The target was cystatin-B from ray-finned fish (Actinopteri).

Target sequence: MAKVLSGGFTETMPATPEIRKICNEVKSQAEQKTNKKYVEFLALKYRSQVVAGTNYLIKVHAGGTSYLHLLVWRKLPFEGGNAVLTRVQEHHHKDDPLLPF

Starting antibody Fv, with heavy (H:) and light (L:) chains each numbered sequentially: VH: EVQLVQSGAEVKKPGASVKVSCKASGYNFKVFAIHWVRQAPGQGLEWIGGIIPLFDKTFYRRKFQGRVTMTADTSTSTVYMELSSLRSEDTAVYYCARASARSHSGFAYWGQGTLVTVSS VL: DVQVTQSPSSLSASVGDRVTITCRSSQSVQDYYGTYYLSWYLHKPGKAPQLLIYEASNRESGVPDRFSGSGSGTDFTLTISSLQPEDFATYYCQQMGYGTVTFGQGTKVEIK

The predicted pose of the binder on its target:
Amino acid sequence: MAKVLSGGFTETMPATPEIRKICNEVKSQAEQKTNKKYVEFLALKYRSQVVAGTNYLIKVHAGGTSYLHLLVWRKLPFEGGNAVLTRVQEHHHKDDPLLPF
Amino acid sequence: EVQLVQSGAEVKKPGASVKVSCKASGYNFKVFAIHWVRQAPGQGLEWIGGIIPLFDKTFYRRKFQGRVTMTADTSTSTVYMELSSLRSEDTAVYYCARASARSHSGFAYWGQGTLVTVSS
Amino acid sequence: DVQVTQSPSSLSASVGDRVTITCRSSQSVQDYYGTYYLSWYLHKPGKAPQLLIYEASNRESGVPDRFSGSGSGTDFTLTISSLQPEDFATYYCQQMGYGTVTFGQGTKVEIK
Repeated sequence: MAKVLSGGFTETMPATPEIRKICNEVKSQAEQKTNKKYVEFLALKYRSQVVAGTNYLIKVHAGGTSYLHLLVWRKLPFEGGNAVLTRVQEHHHKDDPLLPF
Repeated sequence: EVQLVQSGAEVKKPGASVKVSCKASGYNFKVFAIHWVRQAPGQGLEWIGGIIPLFDKTFYRRKFQGRVTMTADTSTSTVYMELSSLRSEDTAVYYCARASARSHSGFAYWGQGTLVTVSS
Repeated sequence: DVQVTQSPSSLSASVGDRVTITCRSSQSVQDYYGTYYLSWYLHKPGKAPQLLIYEASNRESGVPDRFSGSGSGTDFTLTISSLQPEDFATYYCQQMGYGTVTFGQGTKVEIK
């Protein structure tokens, strides 16, 4: 059971298969926002927050030394549970902490 | 502690309306949906609809579309369910409910229930 | 609309019995990511329903481990491994998804 930390987000946890599916669902949205194409787009770690659905902060390895932090909102189950990419931070380093933005 | 406290029992005549309140406490009211579920005598549980206060977004079961209105007052952390054109078959205990943050889908928190009696 | 049907509608049992209740939906209740939003509740007259199982197989906090849920696709089962006096109640399954919530018709578990 993940603990809730500052900002109402959980502690940082390793990406799960579910988080990787969410990450894949929002890949094209990320490409549109950053105006880049990603050959690699692999979720490594995440944090979550309850917000009429769930916000996820996701660290993504986008090839080489390129790391992104994504803010993704997953809708409530009775709304279908699909994911929407809200914000992207480019130019992170591998070990940068996942901070709310 | 999450609590949902409902308004008291109501007795109504056919054709009238009833408005039941559900006051929430112990959590961030705006970010959780509140659902309404009823049980008529001798019957099972029946979902009526729900509201997401953050977006002022409502969902109604088709059976109730046109007769039900749900609203939220964020200043008092209260959800209201109004059912109009009452019939005797609307006699039931009405519950408000909220999913836990953990489950997202199971209703872990329930109000105490409000008996609405529709009789002539 | 997704329909949810429980079986049996009622049953009689004794303390200590193993009780099995099934829930069948007319369509898969699985979301886009493979999660089943199927829940089980216990309901006694005069009280609010109590959540037992969420996401088909997860026990809610504080629920005794004699309660378990299983299933996939359209078929789901609630099992009570050793019935206790407080377990005589009506049980409901509930499906959630795509803007709707549907309860099964209920299974009344009565003392034999």

All structures, and all effects on binding, were computed rather than measured.

## Variant 1: H:I52E, H:A101M and L:Y98N

These substitutions fell in CDR-H2, CDR-H3 and CDR-L3, respectively. The starting design had no reliable binding pose, so the old residues' contacts were unknown. Placed in this first template (the best design so far), the trio was predicted to be unfavorable to binding. Its pose was also uncertain, leaving the loss unexplained.

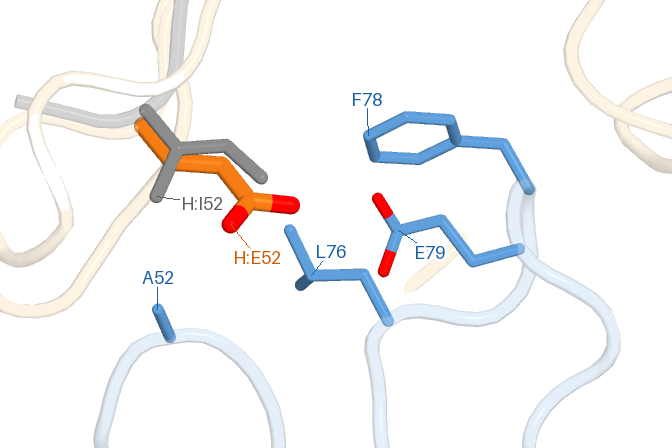
H:I52E with target A52, L76, F78 and E79, showing the old side chain in gray, the new in orange and target residues in blue. The close-ups each come from a single predicted structure, whose polar contacts are dashed; the text follows the consensus of the predictions, so the two can differ.

## Variant 2: H:F55L

Leucine replaced a CDR-H2 phenylalanine whose partners were unknown, removing the ring but keeping the position hydrophobic. Predicted affinity was similar to the template's, and no dependable pose emerged.

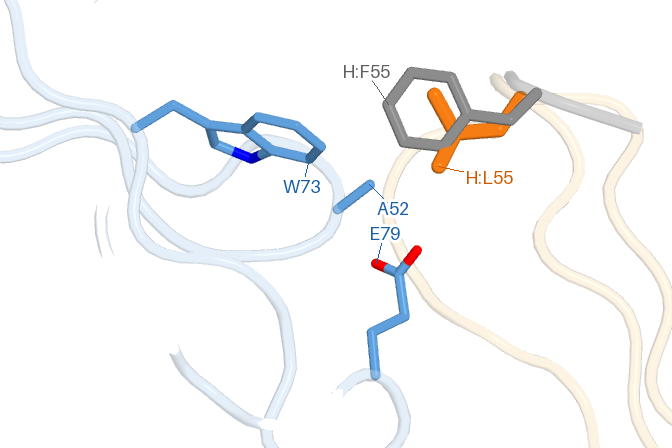
H:F55L with target A52, W73 and E79.

## Variant 3: H:F32Y

This substitution added a hydroxyl to a CDR-H1 ring with no assigned contacts. The prediction classed it as affinity-neutral. Where the hydroxyl sat relative to the target remained unclear.

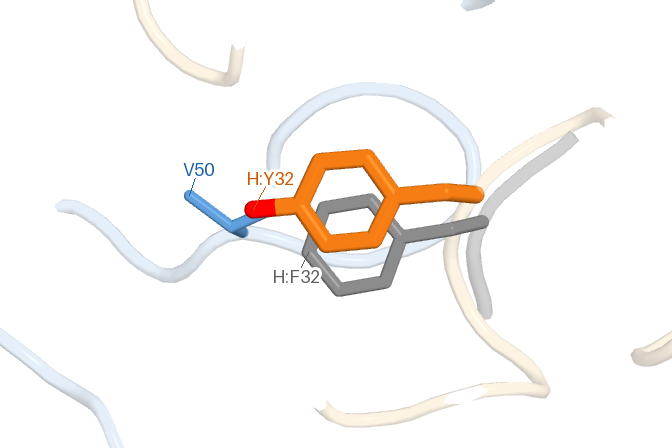
H:F32Y with target V50.

## Variant 4: H:V31G and L:D31E

CDR-H1 lost a branched side chain, and an acidic one in CDR-L1 grew by a carbon. Neither original had known partners. The pair seemed inconsequential for modelled binding, and the pose stayed unresolved.

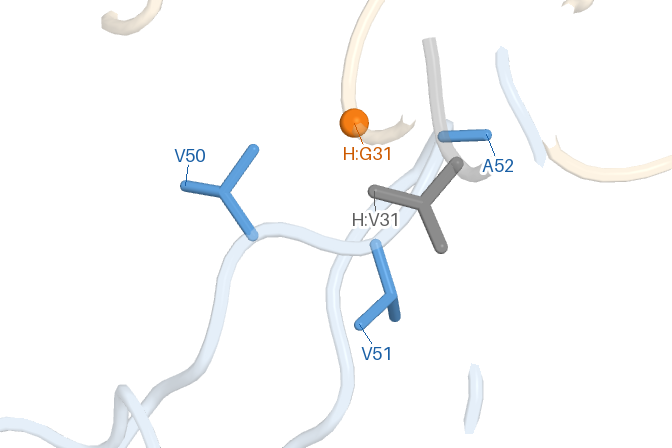
H:V31G with target V50, V51 and A52.

## Variant 5: H:H104E, L:Y33F and L:Y98R

With the template's contacts still unknown, this variant put an acid in CDR-H3, removed a hydroxyl from CDR-L1 and added a positive charge to CDR-L3. Computed affinity was about the same, so the template was kept.

A credible pose did appear, however. H:E104 rested against target P77, L:F33 lay against target E18, K21, I22 and R74, and L:R98 formed a main-chain hydrogen bond with the backbone of target F78.

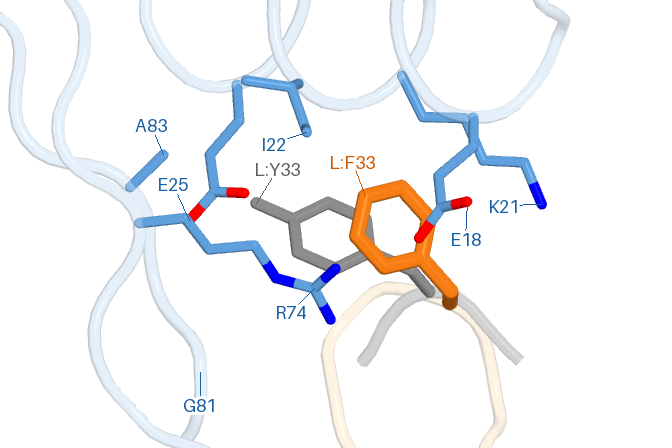
L:Y33F with target E18, K21, I22, E25 and R74.

## Variant 6: L:Y33R and L:Y37R

Two CDR-L1 tyrosines, neither reliably placed against the target in the template, became arginines. The pair was predicted to be affinity-reducing. There was no trustworthy pose to explain why, though flexible, charged side chains may have been poor stand-ins for aromatic rings.

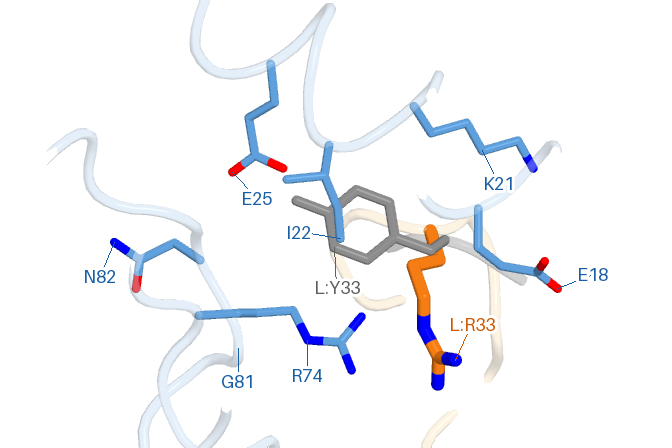
L:Y33R with target E18, K21, I22, E25 and R74.

## Variant 7: H:V31N and L:Y98K

A CDR-H1 valine became a polar asparagine, and a CDR-L3 tyrosine became lysine. Neither old residue had defined contacts. Together, the substitutions appeared favorable to predicted binding, and this variant became the template.

H:N31 nestled against target V50 and V51, hydrogen-bonded to the V50 backbone and paired its own backbone with that of target A52. L:K98 made a backbone-to-backbone hydrogen bond with target F78. Asparagine's amide may have suited the target's exposed main chain, but neither substitution was tested alone.

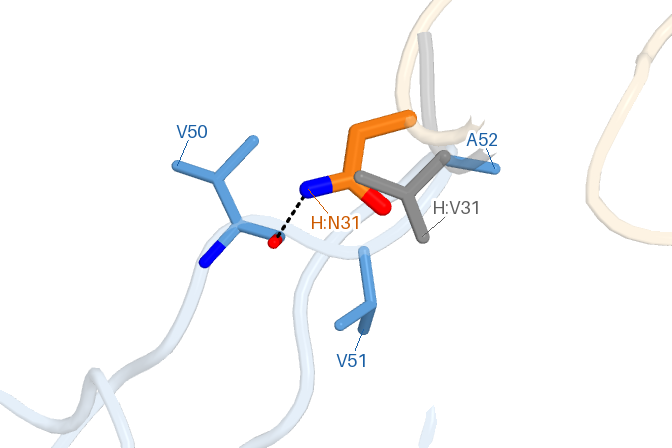
H:V31N with target V50, V51 and A52.

## Variant 8: L:T100G

This substitution removed the side chain of a CDR-L3 threonine that only grazed target F78. Predicted affinity was far higher than the template's, and the glycine was carried forward.

L:G100 also hardly reached target F78, so direct contact did not explain the gain. Elsewhere, H:F32, H:I52 and H:H104 gained packing against target V51, A52 and G53, respectively, while H:L54 left target V51 and A52, and H:H104 left target P77. Glycine's small size or backbone freedom may have let the loops settle differently.

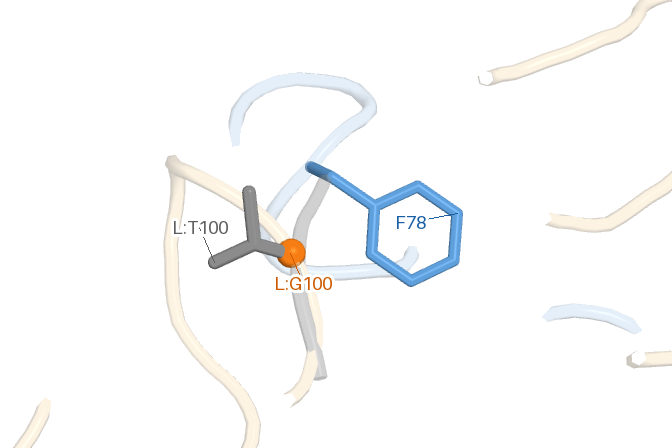
L:T100G with target F78, the old binder superimposed on the new pose.

## Variant 9: L:Y33D and L:K98F

Aspartate replaced L:Y33, which had packed against target K21, I22, E25 and R74 and hydrogen-bonded to target E25 and the A83 backbone. Phenylalanine replaced L:K98, which by now only brushed target P77, F78 and G80. The prediction marked the pair as strongly affinity-reducing.

The pose became uncertain again. Trading a well-packed ring for a short acid near target E25 was a plausible cause, although L:K98F may have contributed.

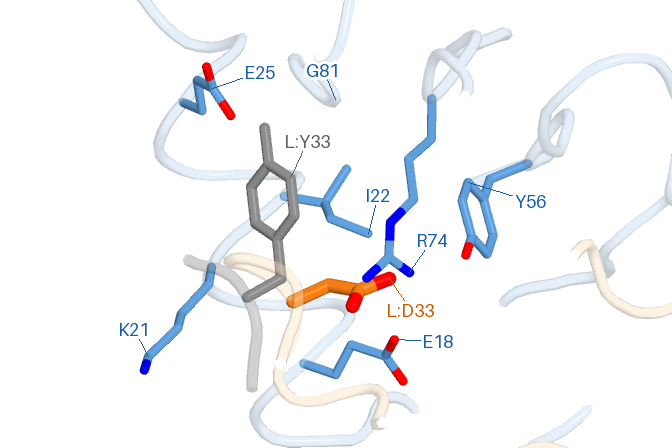
L:Y33D with target E18, K21, I22, E25 and R74, the variant superimposed on the template's pose.

## Variant 10: H:A33L, H:R102H and H:H104P

In CDR-H1, H:A33 had scarcely reached target A52 and L76. In CDR-H3, H:R102 had leaned on target V4, while H:H104 had packed against target G53 and L76 and hydrogen-bonded to target T54. The three substitutions seemed favorable to modelled binding and entered the template.

H:L33 now packed against target A52 and F78, and H:P104 against target V50, G53 and L76, while H:H102 made only glancing contacts. L:M96 gained target L76 and L:K98 gained target P77, though H:H35 and H:W47 lost target F78 and H:I52 lost target L76. Leucine and proline may have fitted this nonpolar surface better, but the credit could not be divided.

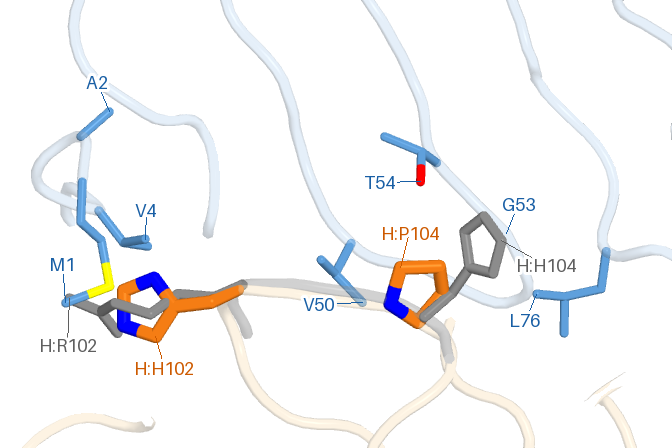
H:H104P and H:R102H with target V4, V50, G53, T54 and L76.

## Variant 11: H:H102P

Proline replaced the CDR-H3 histidine that skimmed target M1, A2, V4 and V50. Computed affinity was far lower than the template's.

H:P102 kept only a faint touch on target V50. Losing such marginal contacts hardly explained the drop. Proline restricts the backbone and lacks an amide hydrogen, so it may have distorted the loop.

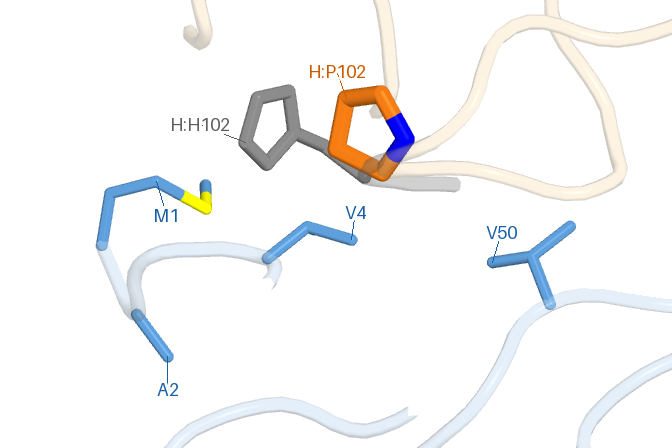
H:H102P with target M1, A2, V4 and V50.

## Variant 12: L:Y33F

This substitution, now on its own, removed the hydroxyl from the tyrosine that hydrogen-bonded to target E25 and A83. It was predicted to be affinity-neutral, and the template kept its tyrosine.

L:F33 lost both bonds but packed against target K21, I22, E25, R74 and A83. Nearby, L:Y32 gained packing against target K21, and L:Y37 a hydrogen bond to target R74. The ring probably mattered more than the hydroxyl, although these neighbors may have compensated.

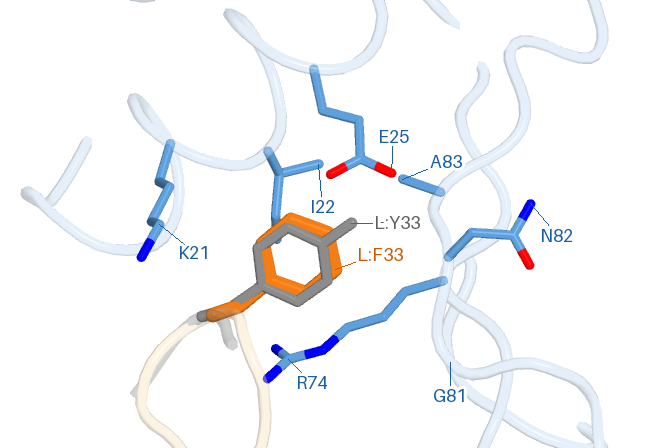
L:Y33F with target K21, I22, E25, R74 and A83.

## Variant 13: L:K98I

A branched, uncharged isoleucine replaced the CDR-L3 lysine lying against target P77. It appeared inconsequential for predicted binding and was not kept. L:I98 only brushed target P77 and F78, suggesting that neither lysine's charge nor its packing was essential.

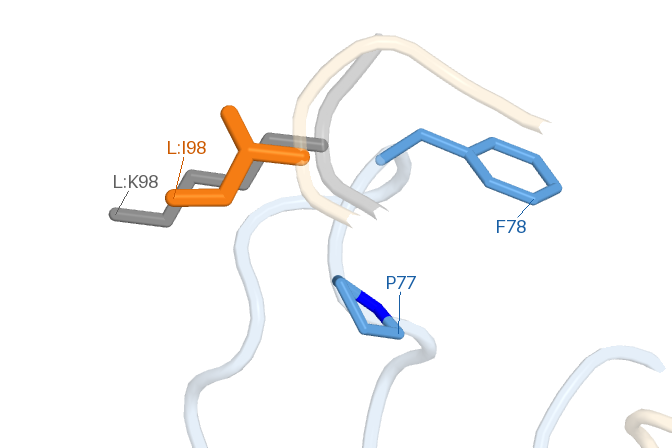
L:K98I with target P77 and F78.

## Variant 14: H:F32Y and H:L33I

Both substitutions lay in CDR-H1, where H:F32 had covered target V50 and V51, and H:L33 target A52 and F78. Modelled affinity was similar, leaving the template unchanged.

Both positions kept those partners, while H:Y32 added a hydrogen bond to the target's V50 backbone and H:I33 also reached target L76. Other contacts came and went, including the loss of L:M96's packing against target L76, so gains and losses may have balanced.

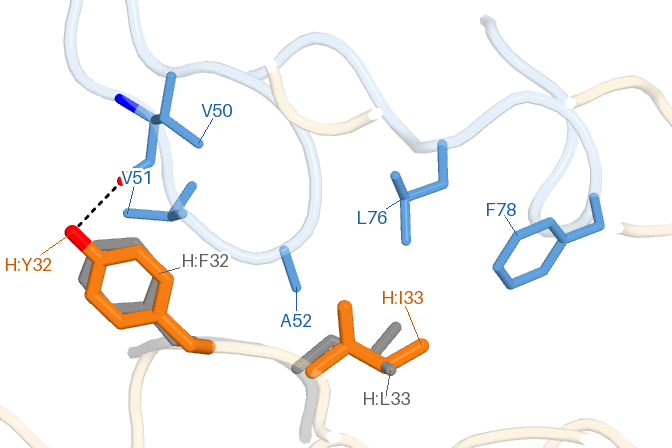
H:L33I and H:F32Y with target V50, V51, A52, L76 and F78.

## Variant 15: H:H102I and L:Y33E

Isoleucine replaced the histidine that skimmed the target's N-terminus and V50, and glutamate replaced the tyrosine seated among target K21, I22, E25 and R74. The pair was computed to be strongly affinity-reducing.

H:I102 grazed target V4 and V50. L:E33 formed a salt bridge with target K21 but lost the tyrosine's packing and hydrogen bonds, while L:Y32 and L:T35 lost hydrogen bonds to target K21 and R74. The salt bridge probably could not make up for the ring, though H:H102I may have shared the blame.

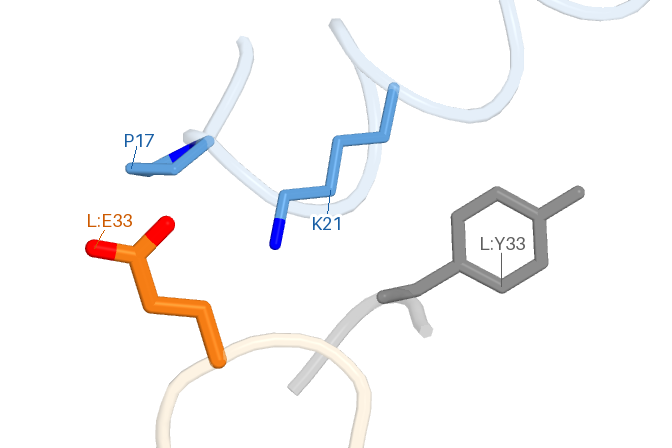
L:Y33E with target P17 and K21, the old binder superimposed on the new pose.

## The overall best design

Variant 10 finished best, with a confidently modelled interface and far better predicted binding than the start. It carried H:V31N, H:A33L, H:R102H, H:H104P, L:Y98K and L:T100G.

Final sequence: VH: EVQLVQSGAEVKKPGASVKVSCKASGYNFKNFLIHWVRQAPGQGLEWIGGIIPLFDKTFYRRKFQGRVTMTADTSTSTVYMELSSLRSEDTAVYYCARASAHSPSGFAYWGQGTLVTVSS VL: DVQVTQSPSSLSASVGDRVTITCRSSQSVQDYYGTYYLSWYLHKPGKAPQLLIYEASNRESGVPDRFSGSGSGTDFTLTISSLQPEDFATYYCQQMGKGGVTFGQGTKVEIK

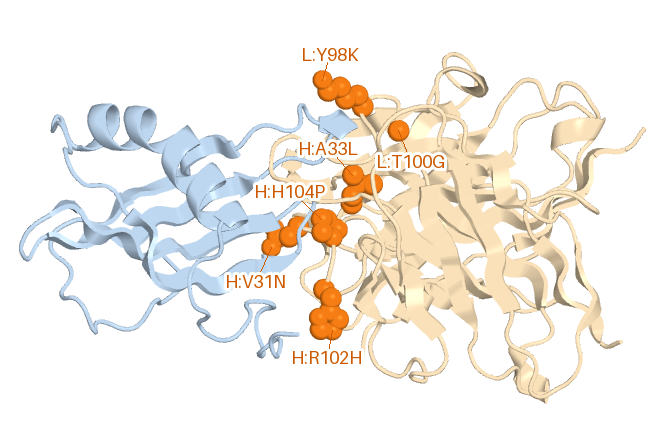
The final complex, with the target in pale blue, the binder in pale orange and side chains that differ from the start as orange spheres.

## What the predictions favored

The predictions favored nonpolar cover over two target stretches, V50 to G53 and L76 to F78. That meant an aromatic ring at H:32, leucine or isoleucine at H:33, and support from H:I52, H:F59, H:P104, L:Y37 and L:M96. H:N31 added a backbone hydrogen bond to target A52.

Against the target helix around K21, I22 and E25, they favored tyrosine or phenylalanine at L:33. Polar neighbors completed that patch, with L:D31 forming a salt bridge to target R74 and L:T35 hydrogen-bonding to target E18 and R74.

Loop shape seemed to matter too. Glycine at L:100 gave the only predicted gain traceable to one substitution, whereas L:98 accepted lysine or isoleucine. The choices to avoid were proline at H:102 and probably any charged residue at L:33, where arginine, aspartate and glutamate each accompanied weaker predicted binding, always alongside another substitution.